# Tuning a minibinder against Ciona intestinal fatty acid-binding protein

The target was the intestinal fatty acid-binding protein from Ciona.

Target sequence: MAKAVAGNWTLDRSENYDDFLKAAGMNSIKRAMAVKLGGSLSIENVGGKLKVKSVNGPKTKEREMPIGADFDDEGPGGGSARGRWVEEGDTMVGTFKTEKGKTFVMKREIVGGQLVQTMDFDGVVCKRYFNKK

Starting minibinder: SIKFKLSRKLMVEIIKIMKEEGATLEEIIDFFVGENIYEGFSIEELKKEFLKELDKLLDSDPELKKLMQ

Predicted structure:
Amino acid sequence: MAKAVAGNWTLDRSENYDDFLKAAGMNSIKRAMAVKLGGSLSIENVGGKLKVKSVNGPKTKEREMPIGADFDDEGPGGGSARGRWVEEGDTMVGTFKTEKGKTFVMKREIVGGQLVQTMDFDGVVCKRYFNKK
Amino acid sequence: SIKFKLSRKLMVEIIKIMKEEGATLEEIIDFFVGENIYEGFSIEELKKEFLKELDKLLDSDPELKKLMQ
Repeated sequence: MAKAVAGNWTLDRSENYDDFLKAAGMNSIKRAMAVKLGGSLSIENVGGKLKVKSVNGPKTKEREMPIGADFDDEGPGGGSARGRWVEEGDTMVGTFKTEKGKTFVMKREIVGGQLVQTMDFDGVVCKRYFNKK
Repeated sequence: SIKFKLSRKLMVEIIKIMKEEGATLEEIIDFFVGENIYEGFSIEELKKEFLKELDKLLDSDPELKKLMQ
């Protein structure tokens, strides 16, 4: 399941990403950078852990995350969040709670050969579509 | 010497976006200093080195130079 999302991915397009970032508290300058600069994802599944390198605008993050166990990460717009990744059928689902008690859900799945990343922060939903590189 | 992690091309693109969104020079400086903290350097040293790099970018990109006027 996590093997399906493994690979190197380049952003194709986004839906509702500016509104998602606004809901997460990102200012207009940072939102413009995130929206206009594009991004990429590199995902590896090694020994039951996810190694993810993400490039979003000027920001690069690299993390190794457990599957099925809670860990701490950075939430949308900054700040901390705690949650876990699980496999739900063919979808990888990350569910996190922020310091302020808001819920952040991220899903990654393959649809029509694309990796579709769905992000839900406090009910504001965006989608980002990536092509395999 | 201090070397910022982002490529010159990306730095130019970011500065253009920030300026078009109404960012001040101080906001641009703070962004790049905050994203590129290096061991052994103060914030004031990082600001000075960013301004040196900005001068080089302005010399090499007439569009950026016009935008920053």

All structures and outcomes here came from comparing computationally predicted complexes, and none was measured.

## The binder helices facing target Met33 and Leu37

The first variant changed the binder's first helix with p.Glu13Gly + p.Ile14Lys + p.Met18Leu. Glu13 had rested on target Leu37, Ile14 on target Met33 and Leu37, and Met18 on target Ile29. It came out far behind the starting design in the prediction, with no reliable placement on the target. Glycine may have loosened the helix while lysine brought charge onto a nonpolar patch.

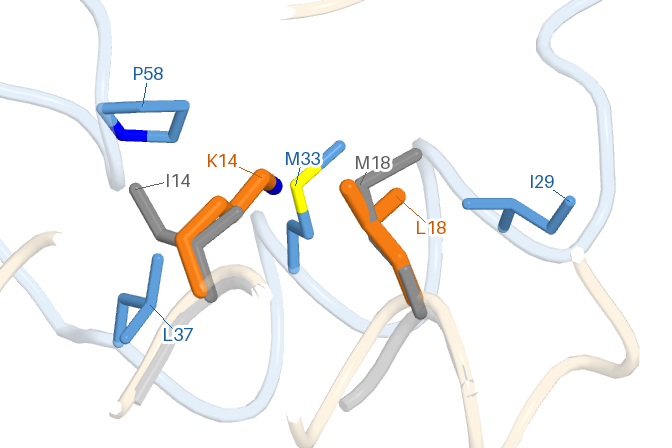
Binder p.Met18Leu and p.Ile14Lys laid onto the earlier pose, with old side chains gray, new ones orange, and target Ile29, Met33, Leu37 and Pro58 blue. These views use one predicted model apiece and draw its polar contacts as dashes; a bond that most other predictions lack is treated as absent in the text.

Next came p.Ile14Met + p.Glu27Leu + p.Glu35Tyr. Besides Ile14, this replaced two residues on the second helix: Glu27, which grazed target Ile29, and Glu35, which formed a salt bridge with target Lys59. The variant fell behind. Met14 touched target Met33 and Pro58, displacing binder Phe31 from the latter, perhaps through crowding. Leu27 remained marginal, and Tyr35 traded the salt bridge for a hydrogen bond to the backbone of target Pro58, possibly a poor exchange.

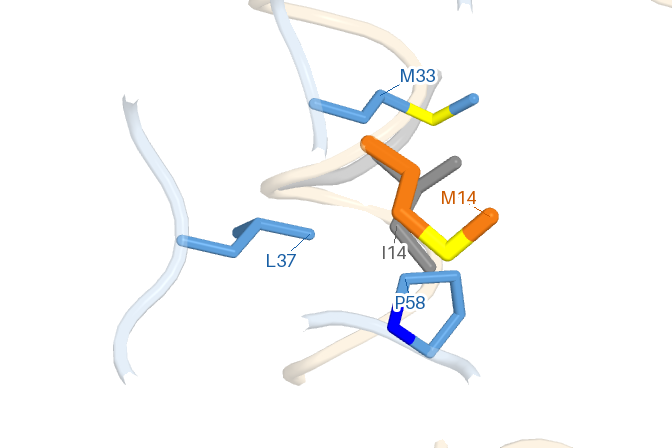
Binder p.Ile14Met beside target Met33, Leu37 and Pro58.

In p.Glu13Ile + p.Phe31Ile + p.Phe32Tyr, the outgoing Glu13 had touched target Leu37, Phe31 had lain against target Met33 and Pro58, and Phe32 had lacked a steady partner. This came out ahead and became the incumbent, the design on which further variants were built.

The binder shifted. Ile13 met target Lys36 and Leu37, Ile31 met target Ile29, Lys30 and Met33, and Tyr32 took over target Met33 and Pro58. Binder Glu21 gained a hydrogen bond to target Ser28, while Ala23 and Ile28 reached target Ile29 and Met33, respectively. Ile14 and Ile17 left target Leu37, and Met18 left target Ile29. A smaller residue at position 31 may have let the helices settle better, but no mutation was tested alone.

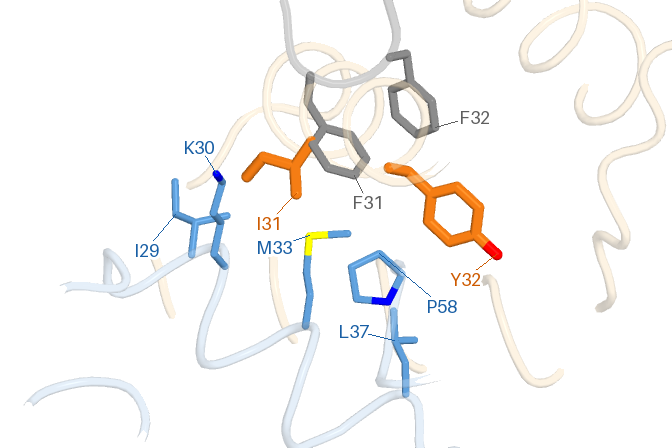
Binder p.Phe31Ile and p.Phe32Tyr with target Ile29, Lys30, Met33, Leu37 and Pro58.

## The binder's loops and second helix

The mutation p.Lys5Asn replaced a loop residue with no consistent target contact. The prediction put it level with the incumbent, so it was not kept. Asn5 found no partner either, which probably explained the tie, although binder Asn36 lost a hydrogen bond to target Thr60.

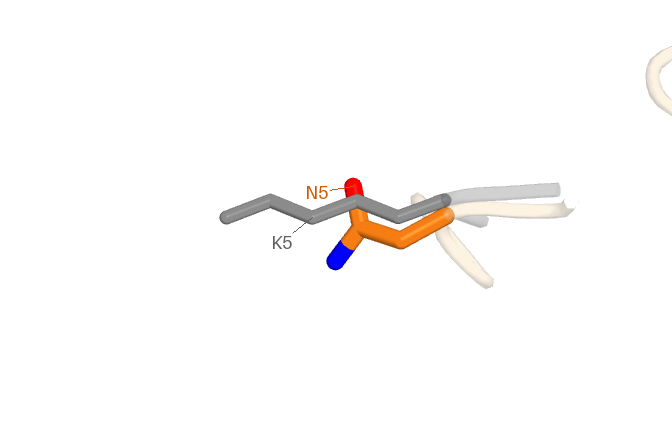
Binder p.Lys5Asn, with no target residue near enough to draw.

The variant p.Glu20Met + p.Tyr32Gly + p.Glu35Gln altered Glu20, paired with target Lys36; Tyr32, lying on target Met33 and Pro58; and Glu35, now paired with target Lys30 and touching target Pro58 and Lys59. It finished far behind, without a dependable pose. Glycine probably cost both packing and helix stability, and removing the salt bridges may have compounded that.

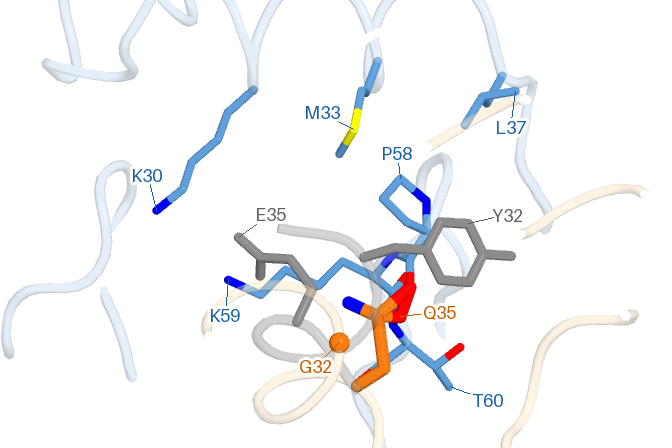
Binder p.Glu35Gln and p.Tyr32Gly with target Lys30, Met33, Leu37, Pro58, Lys59 and Thr60.

With p.Glu27Asp + p.Ile37Leu, the changes fell on Glu27, still just brushing target Ile29, and on a loop residue without a steady contact. The pair came out ahead and was carried forward. Asp27 settled against target Ile29, Ile31 reached target Pro58, Tyr32 reached target Leu37, and Glu35 leaned on target Lys30, while Asn36 lost its bond to target Thr60. The shorter acid may have allowed closer seating, though the loop mutation could also have contributed.

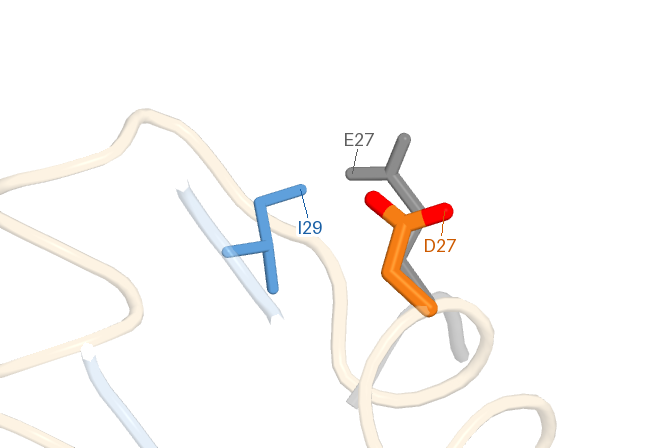
Binder p.Glu27Asp next to target Ile29.

Then p.Glu35Trp replaced a side chain that touched target Pro58 and formed salt bridges with target Lys30 and Lys59. It came out behind. Trp35 kept those neighbors and added target Met26, but Asp27 lost target Ile29 and Ile31 lost target Pro58. The bulky ring could not pair with the lysines and probably disturbed the adjacent packing.

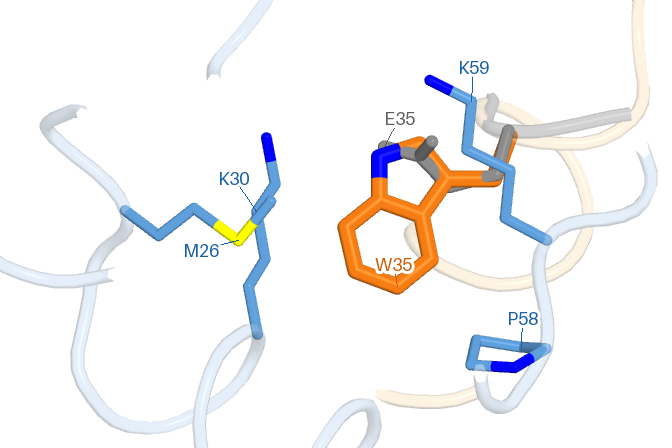
Binder p.Glu35Trp among target Met26, Lys30, Pro58 and Lys59.

## The patch around target Leu37 and Pro58

Before p.Leu10Tyr + p.Tyr32Met, binder Leu10 touched target Leu37, and Tyr32 spanned target Met33, Leu37 and Pro58. The result was about even, and the incumbent stayed. Tyr10 held the same contact, while Met32 kept target Met33 and Pro58. Binder Ile14 picked up target Leu37, perhaps making up for what position 32 had lost.

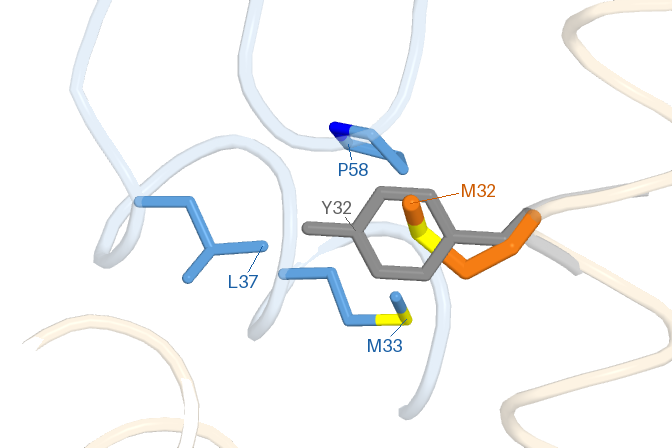
Binder p.Tyr32Met against target Met33, Leu37 and Pro58.

The same residues, with the same starting contacts, were changed in p.Leu10Phe + p.Tyr32Leu. This also drew level and was not adopted. Phe10 and Ile14 touched target Leu37, Leu32 covered target Met33 and Pro58, and Glu35 stopped leaning on target Lys30. Together, these ties suggested that position 32 needed nonpolar bulk more than a ring or hydroxyl.

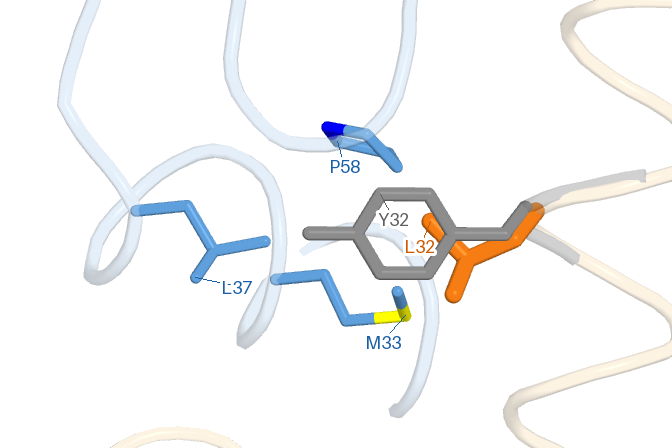
Binder p.Tyr32Leu against target Met33, Leu37 and Pro58.

## Along the target helix from Ser28 to Lys36

In p.Glu21Ala + p.Ile31Leu, the original Glu21 hydrogen-bonded to target Ser28 and lay across target Ile29 and Ala32, while Ile31 sat among target Ile29, Lys30, Met33 and Pro58. The prediction placed the variant far behind and gave no trustworthy arrangement. Alanine could not supply the side-chain hydrogen bond, and leucine's different branching may have fitted poorly.

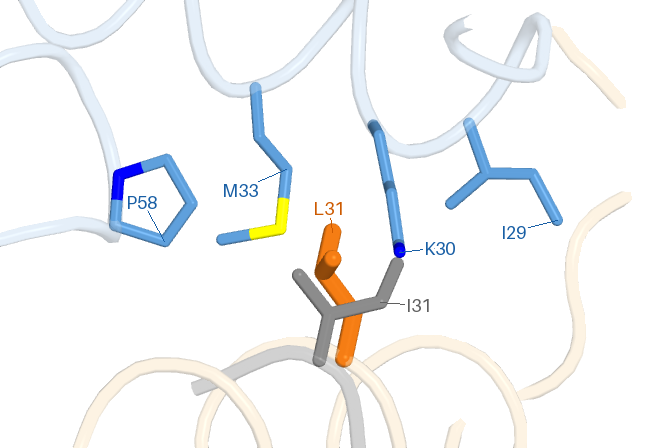
Binder p.Ile31Leu with target Ile29, Lys30, Met33 and Pro58.

On the first helix, p.Leu10Ile + p.Ile17Gly + p.Glu20Tyr replaced Leu10 on target Leu37, Ile17 on target Ala32, Met33 and Lys36, and Glu20, the salt-bridge partner of target Lys36. It trailed by a wide margin, and its placement was uncertain. Stripping away the central Ile17 side chain was a plausible cause, as was losing the charge pair.

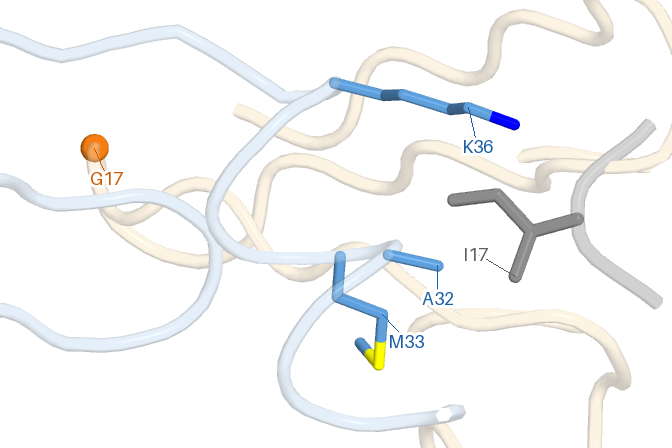
Binder p.Ile17Gly laid onto the earlier pose, with target Ala32, Met33 and Lys36.

The variant p.Glu21Lys + p.Ile31Tyr returned to the glutamate bonded to target Ser28 and the isoleucine between target Ile29 and Met33. It landed far behind, with no convincing pose. Tyrosine may have been too large for that site, and lysine may have been unwelcome beside an already basic target helix.

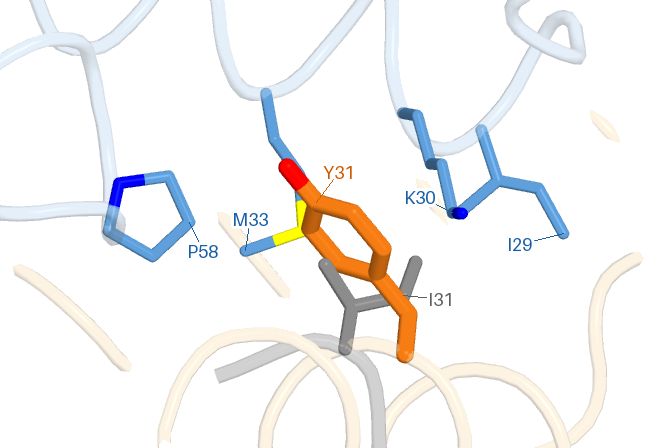
Binder p.Ile31Tyr with target Ile29, Lys30, Met33 and Pro58.

For p.Leu10Gln + p.Asp27Val + p.Ile28Leu, the old residues touched target Leu37, Ile29 and Met33, respectively. This came out far behind as well. Gln10 and Leu28 kept their partners, but Val27 only skimmed target Ile29. Packing was also lost between Glu21 and target Ala32, Ile31 and target Pro58, and Glu35 and target Lys30. That pattern suggested a general loosening, without singling out one mutation.

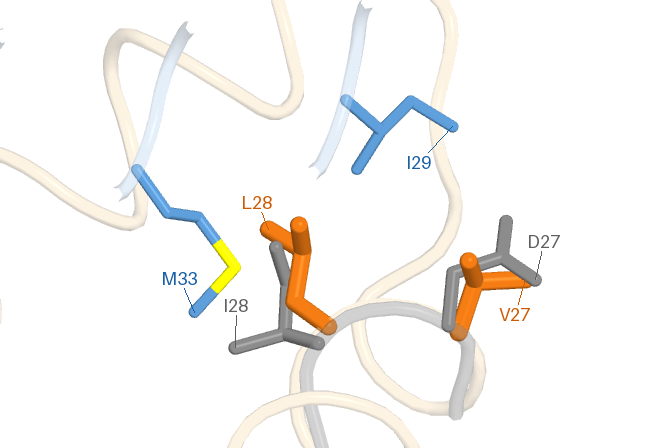
Binder p.Ile28Leu and p.Asp27Val near target Ile29 and Met33.

Next, p.Ile14Thr + p.Glu21Leu + p.Glu35Asp changed Ile14, in faint contact with target Leu37; Glu21, bonded to target Ser28; and Glu35, bridging target Lys30 and Lys59. The incumbent stayed far ahead, and the variant could not be placed reliably. Leucine removed a hydrogen-bonding group, and aspartate may have been too short to reach the lysines well.

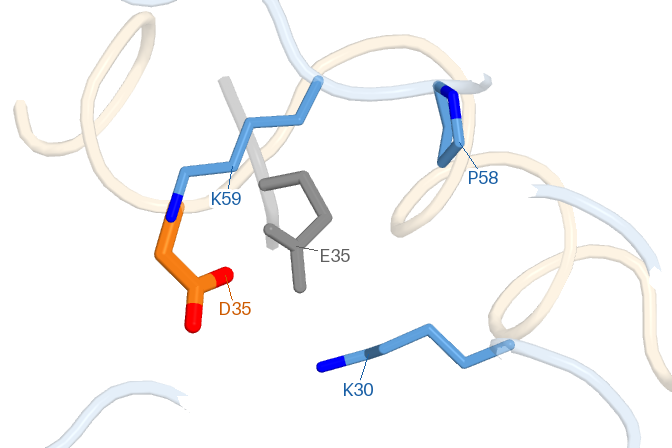
Binder p.Glu35Asp laid onto the earlier pose, with target Lys30, Pro58 and Lys59.

Both residues replaced in p.Ile17Asp + p.Tyr32Arg had covered target Met33, with Ile17 also on target Ala32 and Lys36, and Tyr32 on target Leu37 and Pro58. The variant dropped far behind and had no well-defined pose. Burying charged groups against this largely nonpolar surface was probably too costly.

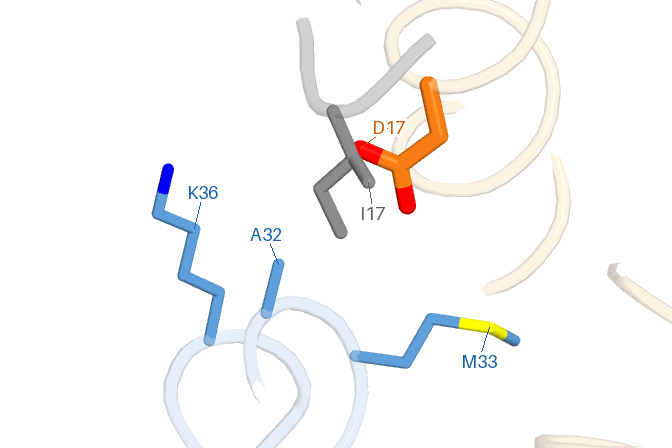
Binder p.Ile17Asp laid onto the earlier pose, with target Ala32, Met33 and Lys36.

## The polar rim at target Lys30, Lys59 and Ser28

The single mutation p.Gly34Glu altered a second-helix position with no regular target contact. It came out ahead and became the incumbent. Glu34 formed a salt bridge with target Lys30, and Ile14 regained target Leu37. Some packing was lost: Asp27 on target Ile29, Tyr32 on target Leu37, and Glu35 on target Lys30. The new charge pair likely outweighed this, and replacing glycine may also have steadied the helix.

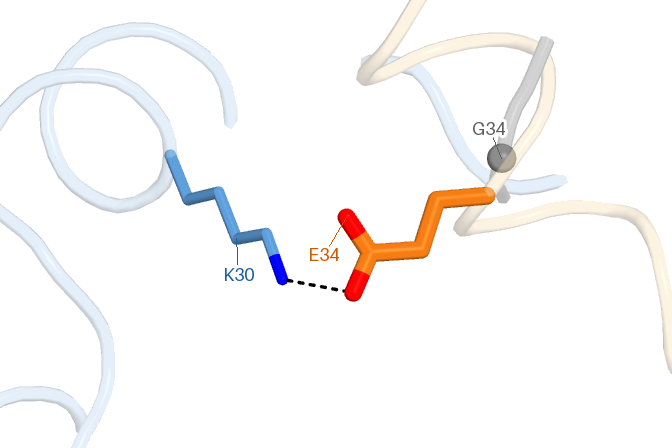
Binder p.Gly34Glu beside target Lys30.

In p.Glu35Gln + p.Tyr38Gln, Glu35 had paired with target Lys30 and rested on target Lys59, whereas loop residue Tyr38 had no steady partner. The prediction put this ahead, and both mutations were kept. Gln35 stayed on target Lys59, Gln38 made no lasting contact, and Ile31 lost target Pro58. These contacts did not explain the gain, although Glu34 may have made a neighboring acid dispensable.

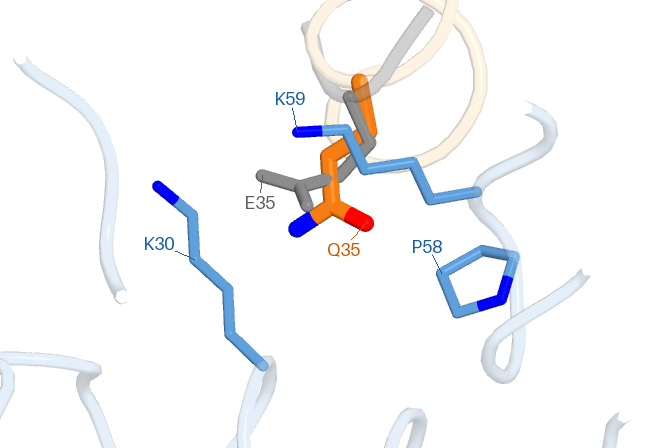
Binder p.Glu35Gln with target Lys30, Pro58 and Lys59.

The variant p.Leu10Phe + p.Glu21Arg replaced Leu10 on target Leu37 and Glu21, which bonded to target Ser28 and lay on target Ile29 and Ala32. It came out behind. Phe10 kept its contact, and Arg21 still bonded to target Ser28, including its backbone, but left target Ile29 and sat close to target Arg31. Asp27 regained target Ile29, while Ile14 lost target Leu37 and Tyr32 lost target Met33. Repulsion between the arginines was a likely cause, since Phe10 had appeared in an earlier tie.

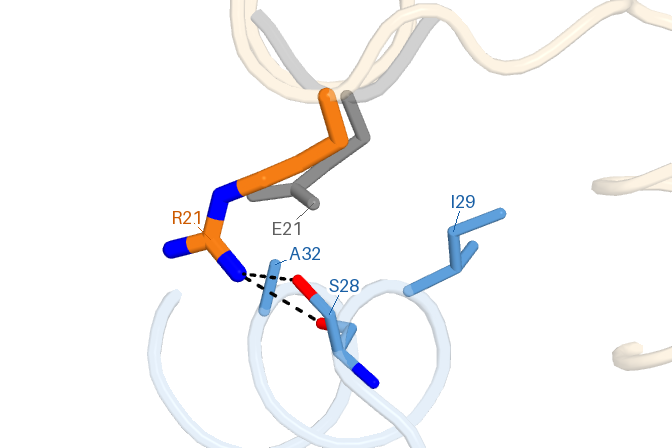
Binder p.Glu21Arg with target Ser28, Ile29 and Ala32.

## The whole interface

The best design carried p.Glu13Ile + p.Glu27Asp + p.Phe31Ile + p.Phe32Tyr + p.Gly34Glu + p.Glu35Gln + p.Ile37Leu + p.Tyr38Gln. It came out far ahead of the start, with a confidently predicted interface.

Final sequence: SIKFKLSRKLMVIIIKIMKEEGATLEDIIDIYVEQNLQEGFSIEELKKEFLKELDKLLDSDPELKKLMQ

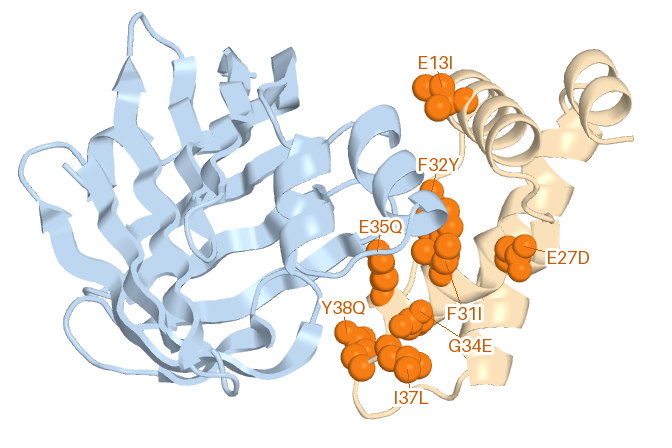
The final complex, with the target pale blue, the binder pale orange and side chains that differ from the start as orange spheres.

The predictions favored a nonpolar binder face over target Ile29, Ala32, Met33, Leu37 and Pro58, supplied by binder Leu10, Ile13, Ile14, Ile17, Ala23, Ile28, Ile31 and Tyr32. Aromatics at position 10 were tolerated alongside methionine or leucine at 32. Every variant that replaced Ile17 or Ile31 fell far behind, though each carried other mutations too.

Around that face, they favored binder acids: Glu20 for target Lys36, Glu34 for target Lys30, and Glu21 for target Ser28. Aspartate at 27 and, with Glu34 present, glutamine at 35 each arrived in a pair of mutations that came out ahead. Mostly on the evidence of combined mutations, the predictions argued against glycine or charge in the nonpolar face, large rings at 31 or 35, and a positive or nonpolar side chain at 21.